# A minibinder for GTP cyclohydrolase 1, change by change

A phenylalanine sits on a loop of GTP cyclohydrolase 1 from an unclassified Mesorhizobium, offering its aromatic ring among greasy and charged neighbours. Our starting design, a helical minibinder of 94 residues, lies against it.

Target sequence: MDLHSQILNDTEDGVSASAEGNSVGDGQPRAVGRVRPTRYDAEAAVRTLISWAGDDPARPGLIDTPARVIRAYEEWFAGYRQDPVRLLERTFDEIGGYNQAVELHDIAFHSFCEHHMAAIHGKAYIAYMPLNRVVGISKLARVVEACARRLQVQERLTDDIACAIEDALQPGGVAVVLVAEHGCMTSRGVHAHGTRMVTKRMLGVFETNIDLRREFLSSIPV

Starting binder: SKEFIEKFGLTEEEIEDFFDIALLVVMKAYNLSVKGMLKYVKENGEDAMSKDELVEFLKNNPDFYDFFKELYKKHNITLSELHEIFIKLLLEAQ

Predicted structure:
Amino acid sequence: MDLHSQILNDTEDGVSASAEGNSVGDGQPRAVGRVRPTRYDAEAAVRTLISWAGDDPARPGLIDTPARVIRAYEEWFAGYRQDPVRLLERTFDEIGGYNQAVELHDIAFHSFCEHHMAAIHGKAYIAYMPLNRVVGISKLARVVEACARRLQVQERLTDDIACAIEDALQPGGVAVVLVAEHGCMTSRGVHAHGTRMVTKRMLGVFETNIDLRREFLSSIPV
Amino acid sequence: SKEFIEKFGLTEEEIEDFFDIALLVVMKAYNLSVKGMLKYVKENGEDAMSKDELVEFLKNNPDFYDFFKELYKKHNITLSELHEIFIKLLLEAQ
């Protein structure tokens, strides 16, 4: 098994906690809620990580780094405070006797892999086939952002986006494609610079109609 | 180009919603795909939809009218001003 497969197969860091945390019958209580630490405690944790890495958190170049990191985290993980389905709640009646897929391409996103909190960055490509309802085009990009601004696995991120659109609009179909680079593959292990991971989710007519699916896939740079 | 729109106290969310709705109005009024709507706006510029055409559309599309009515009431913006914002946002889609 090559090193790339070892990194991808080493998903147990994030998997077993979810399964153990949700099991009622195993006797382990699941945390029902989370107390968010104070900003002071969060900044102290950053200082600890700087020291662990081998540098001095008190040196002039690093003295303000904990505050900058915590402000960045507020942005990077803002998706936990958003409900993607609610972002799509303002809808309008579809008119026209001929339904066309609504597509949005090249939606930039940034996320973090739950295994090592390494950066994921890439582009999303979305289509949905309206039946009765349409949404504002910018709202599709906001759904991607809300789902991506969390600790993620790219496959789950793809599914989360597709399901949010399905739940909000009940369209004739949904297609979501993510093309992304993973920091853990570029900075650790295999040094797979330029490698892109592609994940896809097809629902409804995009799942069942191969011509429609091929038309969408041929329009994106995968 | 957003300076005029900001004169009326529109929030960033309201501007984003207005932008989206302006595109949807053109798509629905002329039965256009997203790509077709962008081409239409590029070709027609400020003439993409007249004030009278917008008024007629809103009379026939209450869901869109409700948004414009909200802005009109909340920000005391005239229909002519709403149309100017509408056109400016369409042109920004280019």

All structures and effects described here come from computation, not experiment.

The phenylalanine is the target's F92, and binder residues I21, L24, D63 and F64 gather around it. Nearby, the binder's E16, D17 and D20 form salt bridges with the target's K139. Each step alters the baseline, meaning the best design so far.

## Step 1: D17G/L23F/L24R/E70L

On binder helix 2, D17 pairs with the target's K139, L23 grazes I137 and L24 rests on F92. On helix 5, E70 pairs with the target's R90. Is replacing all four harmful or helpful?

Very harmful, the prediction says. The variant has no reliable placement on the target. Removing acids that face positive charges could explain this, as could putting arginine on a greasy patch, but no single change can be blamed.

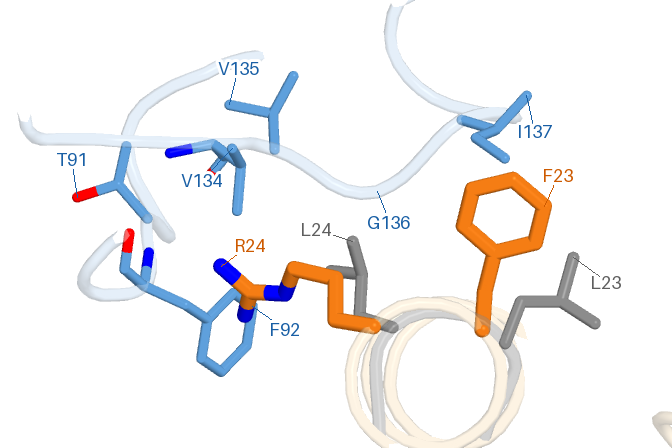
L24R and L23F overlaid on the baseline pose near target F92, V134 and I137, with old side chains gray, new ones orange and target residues blue. Throughout, dashed lines are the polar contacts of just the one model drawn; some don't hold up in repeat predictions, and the text doesn't count them.

## Step 2: K73E

K73, on binder helix 5, makes no lasting contact with the target. Does reversing its charge improve binding, or is it a liability?

Neither; it is predicted to be neutral, and the baseline stays. E73 finds no partner either. The binder shifts and its D20 loses the salt bridge to the target's K139, apparently at little cost.

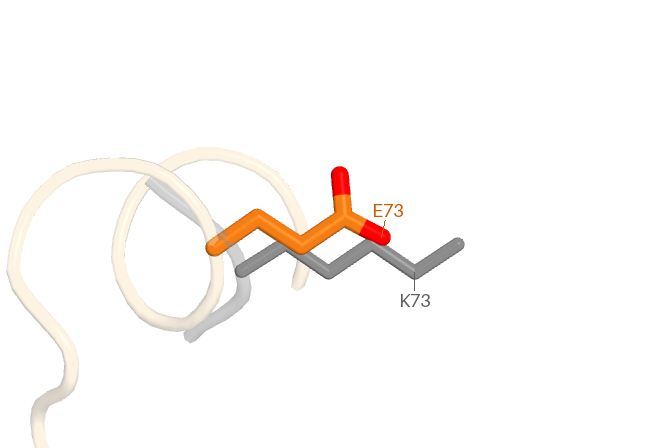
K73E, with no target residue close enough to draw.

## Step 3: E13Q/D20T/L24M/F64M

Binder D20 touches the target's G136, hydrogen-bonds to the side chain and backbone of S138, and pairs with K139. Binder L24 and F64 lean on F92, while E13 has no steady partner. Is this variant worse at binding than the baseline?

Yes, it is predicted to be far worse, and no convincing complex forms. D20T is a natural suspect, given all that the aspartate does, but the other changes may contribute.

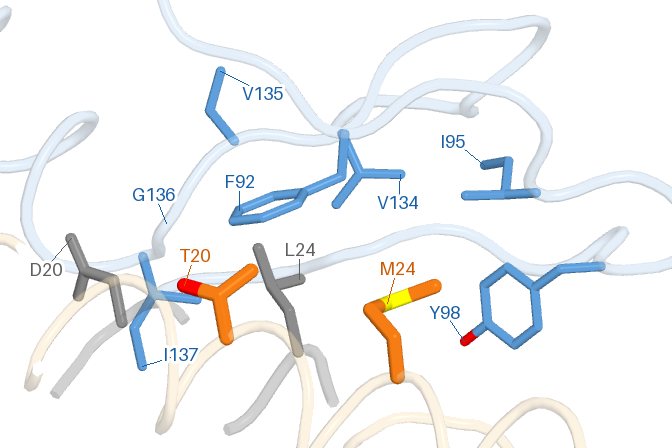
D20T and L24M near target F92, V134, G136 and I137.

## Step 4: L24M

Now the helix 2 leucine that touches the target's F92 changes alone. Which binds more strongly, L24M or the baseline?

Neither; they look equivalent in the model, so leucine stays. In a shifted pose, methionine keeps F92 and also reaches the target's V134 and V135. Another flexible hydrophobic side chain seems acceptable here, and L24M alone does not explain step 3.

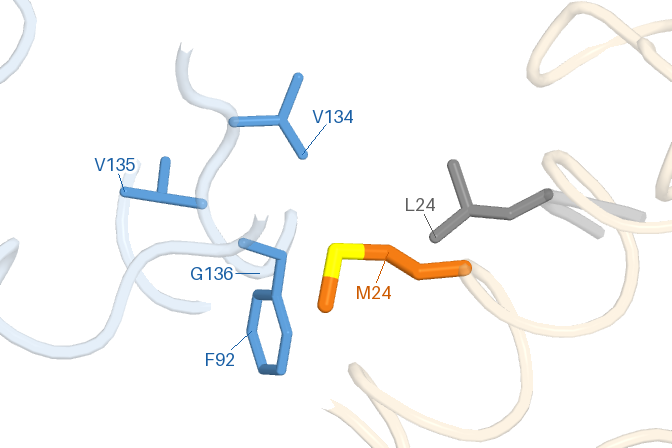
L24M beside target F92, V134, V135 and G136.

## Step 5: I21A

I21, also on binder helix 2, presses against the target's F92. Is trimming it to alanine harmful or helpful?

Helpful, by a large predicted margin, and I21A joins the baseline. Alanine only brushes the ring, but contacts appear along the helix: D17 pairs with the target's R90, D20 hydrogen-bonds to the backbone of I137, and L23 settles against I137. The bulky isoleucine was probably keeping the helix from seating fully.

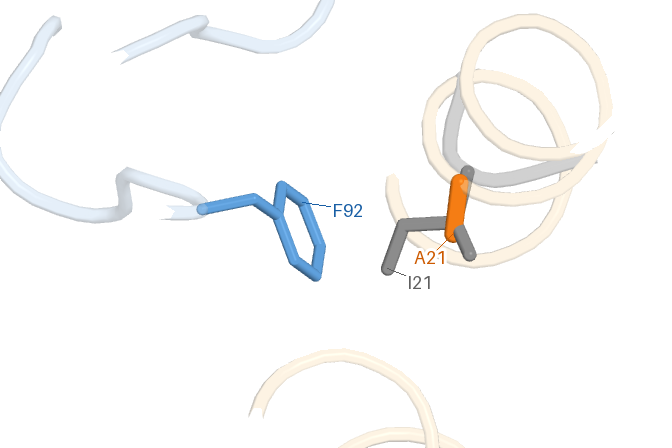
I21A beside target F92, with the old binder overlaid on the new pose.

## Step 6: L24P

In the new baseline, binder L24 touches the target's F92 and V134. Does proline here improve binding, or is it a liability?

It's a severe predicted liability, leaving no dependable pose. Proline lacks the backbone NH that a helix uses for hydrogen bonding, so it likely distorts helix 2 where methionine does not.

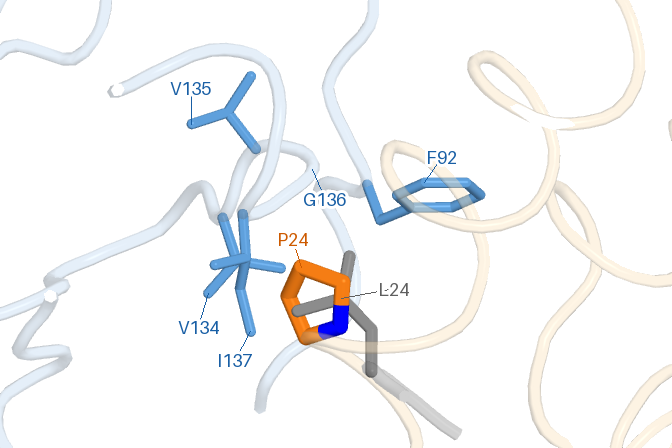
L24P overlaid on the baseline pose near target F92 and V134.

## Step 7: V34P/K39E/P62K/E84D

V34, on binder helix 3, skims the target's V102, E103 and I137, and P62, on helix 5, rests against E94. Binder K39 and E84 have no steady partners. Does this variant bind worse than the baseline?

Yes, far worse, as computed. None of the new residues holds a contact. The binder moves, D20 loses its links to the target's I137 backbone and K139, and L23 leaves I137. A proline in helix 3 may be responsible, though it is never tested alone.

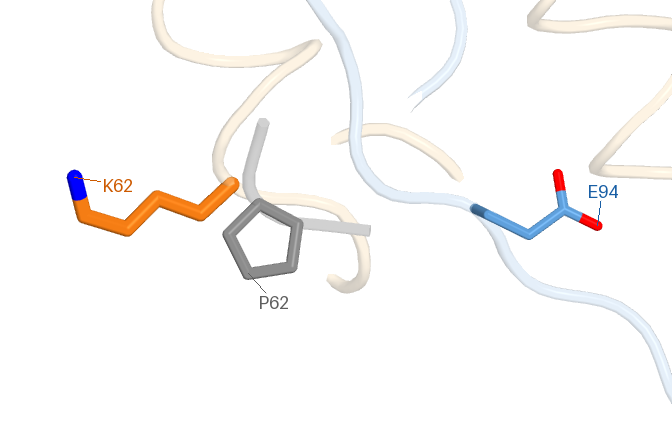
P62K and target E94.

## Step 8: F67W

F67, on binder helix 5, lies against the target's R90 and F92. Which binds more strongly, the tryptophan variant or the baseline?

The baseline is predicted to bind more strongly. W67 touches the same residues, but binder D17 loses its salt bridge to R90. The larger ring may crowd that arginine.

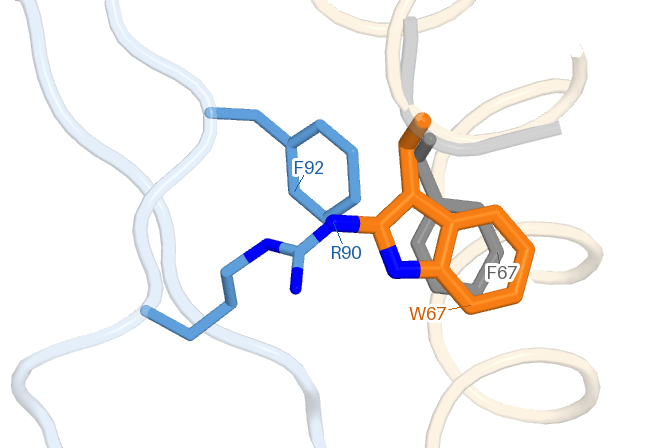
F67W beside target R90 and F92.

## Step 9: F19I/L23F/L32Y/D63N

Binder F19 has no steady contact, L23 meets the target's I137, and the backbone of loop residue L32 hydrogen-bonds to Y98. Binder D63 bonds to the target's D93 backbone, close to the like charges of D93 and E94. Is this set harmful or helpful?

Neither, according to the prediction, so it is dropped. F23, Y32 and N63 preserve the I137 contact and those bonds, and N63 removes the charge repulsion. Elsewhere, backbone hydrogen bonds are traded and binder M27 leaves I137, so gains and losses may cancel.

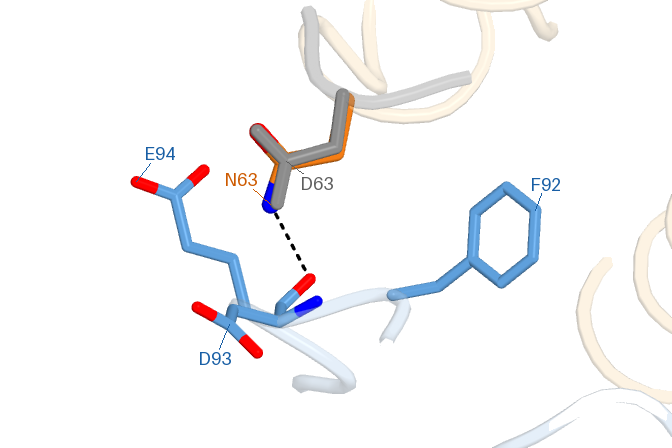
D63N near target F92, D93 and E94.

## Step 10: K28I

K28, on binder helix 2, touches the target's I95 and hydrogen-bonds to the E94 backbone. Does isoleucine improve binding, or is it a liability?

It improves predicted binding and is carried forward. In a shifted pose, I28 nestles against both I95 and Y98 of the target. This hydrophobic contact seems to outweigh losing the lysine's hydrogen bond and the one from binder D20 to the I137 backbone.

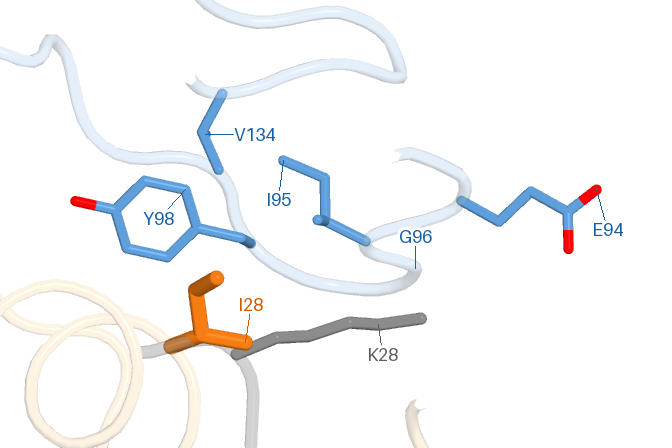
K28I among target E94, I95 and Y98.

## Step 11: D20T

Binder D20 still engages the target's G136, S138 and K139. With threonine there as its only change, is the variant worse at binding than the baseline?

Yes, far worse in the model. T20 keeps only the G136 contact, while binder E16 trades its K139 salt bridge for a hydrogen bond to S138. Since step 2 loses the D20–K139 pairing harmlessly, the aspartate's grip on S138 is probably the greater loss.

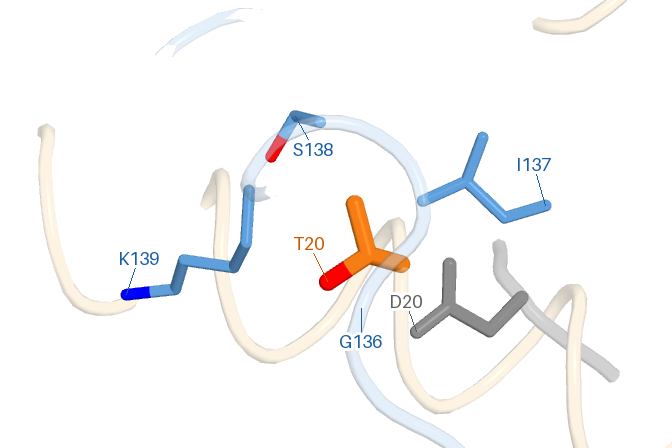
D20T beside target G136, I137, S138 and K139.

## Step 12: D17W/M27I/E70F/K74F

On binder helix 2, D17 pairs with the target's K139, and M27 fits among Y98, V102 and I137. On helix 5, E70 grazes R90 and K74 has no regular partner. Which binds more strongly, this variant or the baseline?

The baseline, by a wide predicted margin. The variant cannot be placed reliably, so contacts offer no explanation. Losing the charge of D17 or the reach of M27 could each play a part.

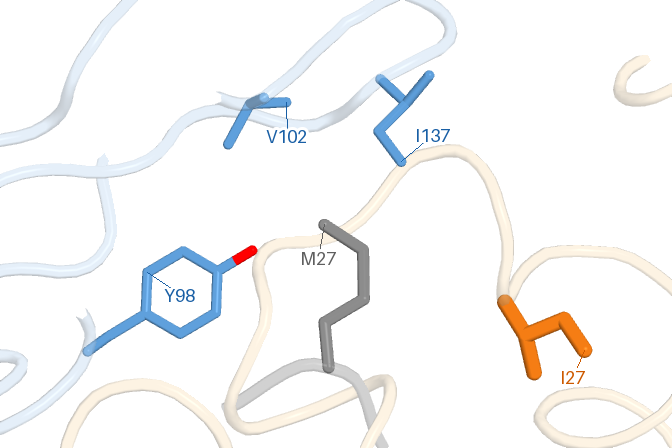
M27I overlaid on the baseline pose near target Y98, V102 and I137.

## Step 13: I28N/N31G/D63S/E70D

Binder I28 sits against the target's I95 and Y98, and loop residue N31 hydrogen-bonds with N99 and Q100. Binder D63 meets F92 and the D93 backbone, while E70 just reaches R90. Are these changes harmful or helpful?

Harmful, the model suggests. As the pose shifts, N28 turns to the target's E94, G31 loses the loop's hydrogen bonds, and D70 holds no contact. S63 adds bonds to E94, but binder M27 leaves V102 and I137. Weaker hydrophobic and loop contacts plausibly account for the decline.

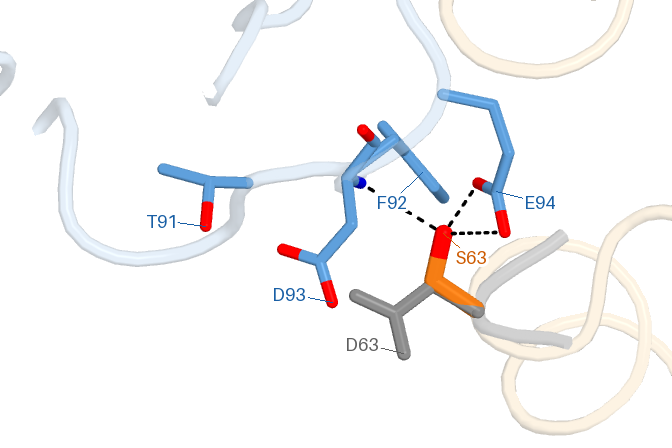
D63S within the combined variant, near target F92, D93 and E94.

## Step 14: D63S

Binder D63 touches the target's F92 and bonds to the backbone of D93, a fellow acid. Does serine alone improve binding, or is it a liability?

Neither; the computed effect is neutral, and the baseline holds. Serine keeps both contacts without the repulsion. The pose shifts, bringing binder A21 onto F92 and V34 onto I137, while M27 leaves I137 and N31 releases N99. The decline in step 13 thus probably involves its other changes.

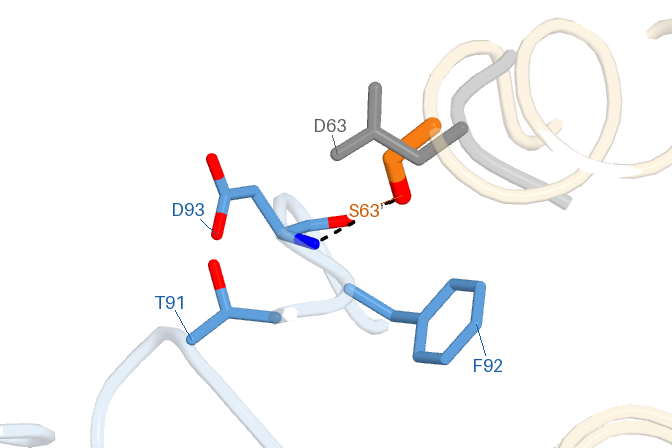
D63S alone, near target T91, F92 and D93.

## Step 15: K74Q

K74, on binder helix 5, has no persistent target contact. Is the glutamine variant worse at binding than the baseline?

No, they're predicted to be comparable, and lysine stays. Q74 is equally unengaged. Binder D20 again loses its pairing with the target's K139 without a clear penalty.

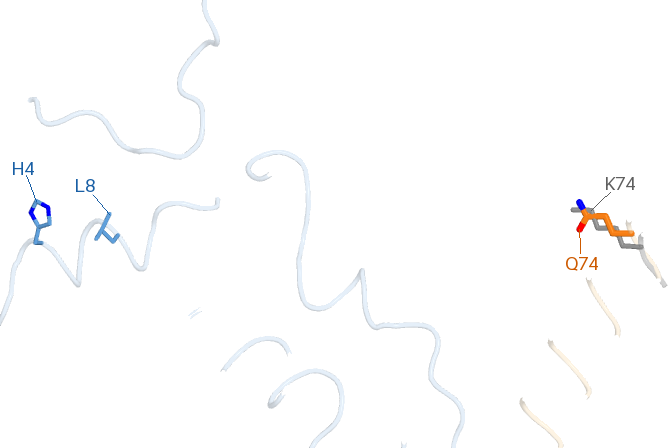
K74Q with target H4 and L8.

## Step 16: F19S/L23Q/D63S/Y72M

Binder L23 rests on the target's I137, and D63 meets F92 and the D93 backbone. F19 on helix 2 and Y72 on helix 5 lack steady target contacts. Which binds more strongly, this variant or the baseline?

The variant appears stronger in the prediction and becomes the baseline. Q23 and S63 keep those contacts, while S19 and M72 make none. Binder A21 closes onto F92, and V34 onto I137. Both gains also occur with D63S alone, which is neutral, so the contacts do not fully explain the result and credit belongs to the set.

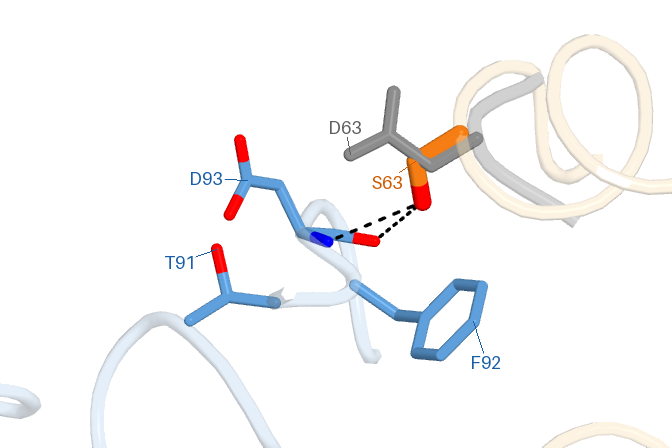
D63S within this set of changes, near target T91, F92 and D93.

## Step 17: D17N

Binder D17 now bridges the target's R90 and K139. Asparagine has nearly the same shape but no charge. Is the swap harmful or helpful?

Very harmful, by prediction, with no trustworthy pose remaining. Because the size hardly changes, the negative charge is likely what matters. Steps 1 and 12, which also remove it, fit that reading.

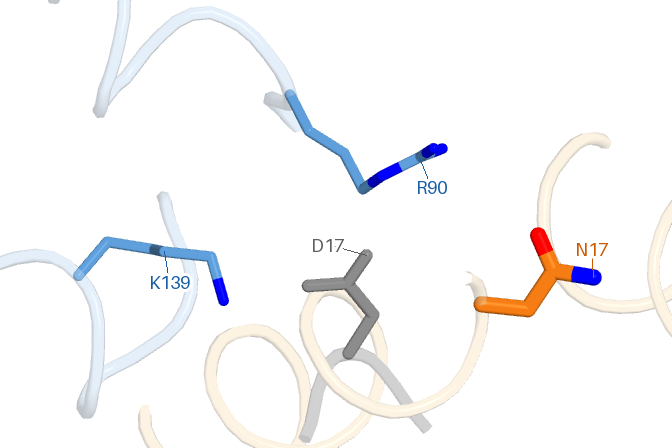
D17N overlaid on the baseline pose near target R90 and K139.

## What this target wants from a binder

The best design is the step 16 variant, which carries F19S/I21A/L23Q/K28I/D63S/Y72M and is predicted to bind far better than the start.

Final binder: SKEFIEKFGLTEEEIEDFSDAAQLVVMIAYNLSVKGMLKYVKENGEDAMSKDELVEFLKNNPSFYDFFKELMKKHNITLSELHEIFIKLLLEAQ

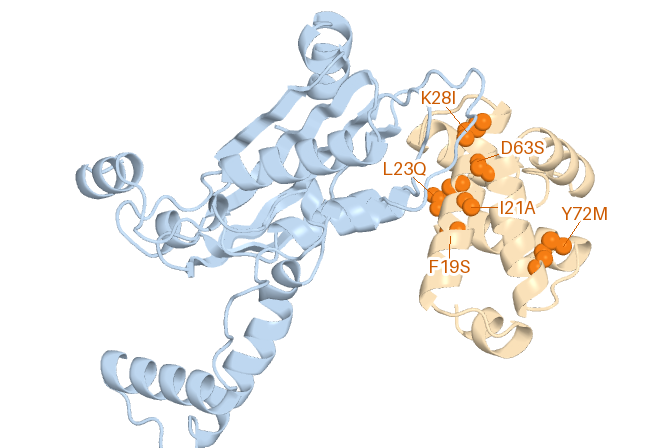
The final complex, with the target pale blue, the binder pale orange and side chains that differ from the start as orange spheres.

The predictions favor an acidic face on binder helix 2. D17 pairs with the target's R90 and K139, D20 holds S138, and E16 reaches K139 and R142. The evidence is strongest for the aspartates, where even the modest changes D17N and D20T are very costly.

Around the target's F92, they favor fit over bulk: a small alanine at binder position 21, leucine or methionine at 24, and phenylalanine rather than tryptophan at 67. F64 also lines the ring, and position 63 accepts aspartate or serine. Farther along, a hydrophobic isoleucine at 28 suits the target's I95 and Y98. Binder M27, Q23 and V34 cover I137, and loop residues N31 and L32 hydrogen-bond to the target's Y98–Q100 stretch, though none of these five positions is tested alone.

The predictions argue against removing either key aspartate, crowding F92, or putting proline within the contacting helices. The changes tried at binder positions 73 and 74, which have no steady hold on the target, make little difference.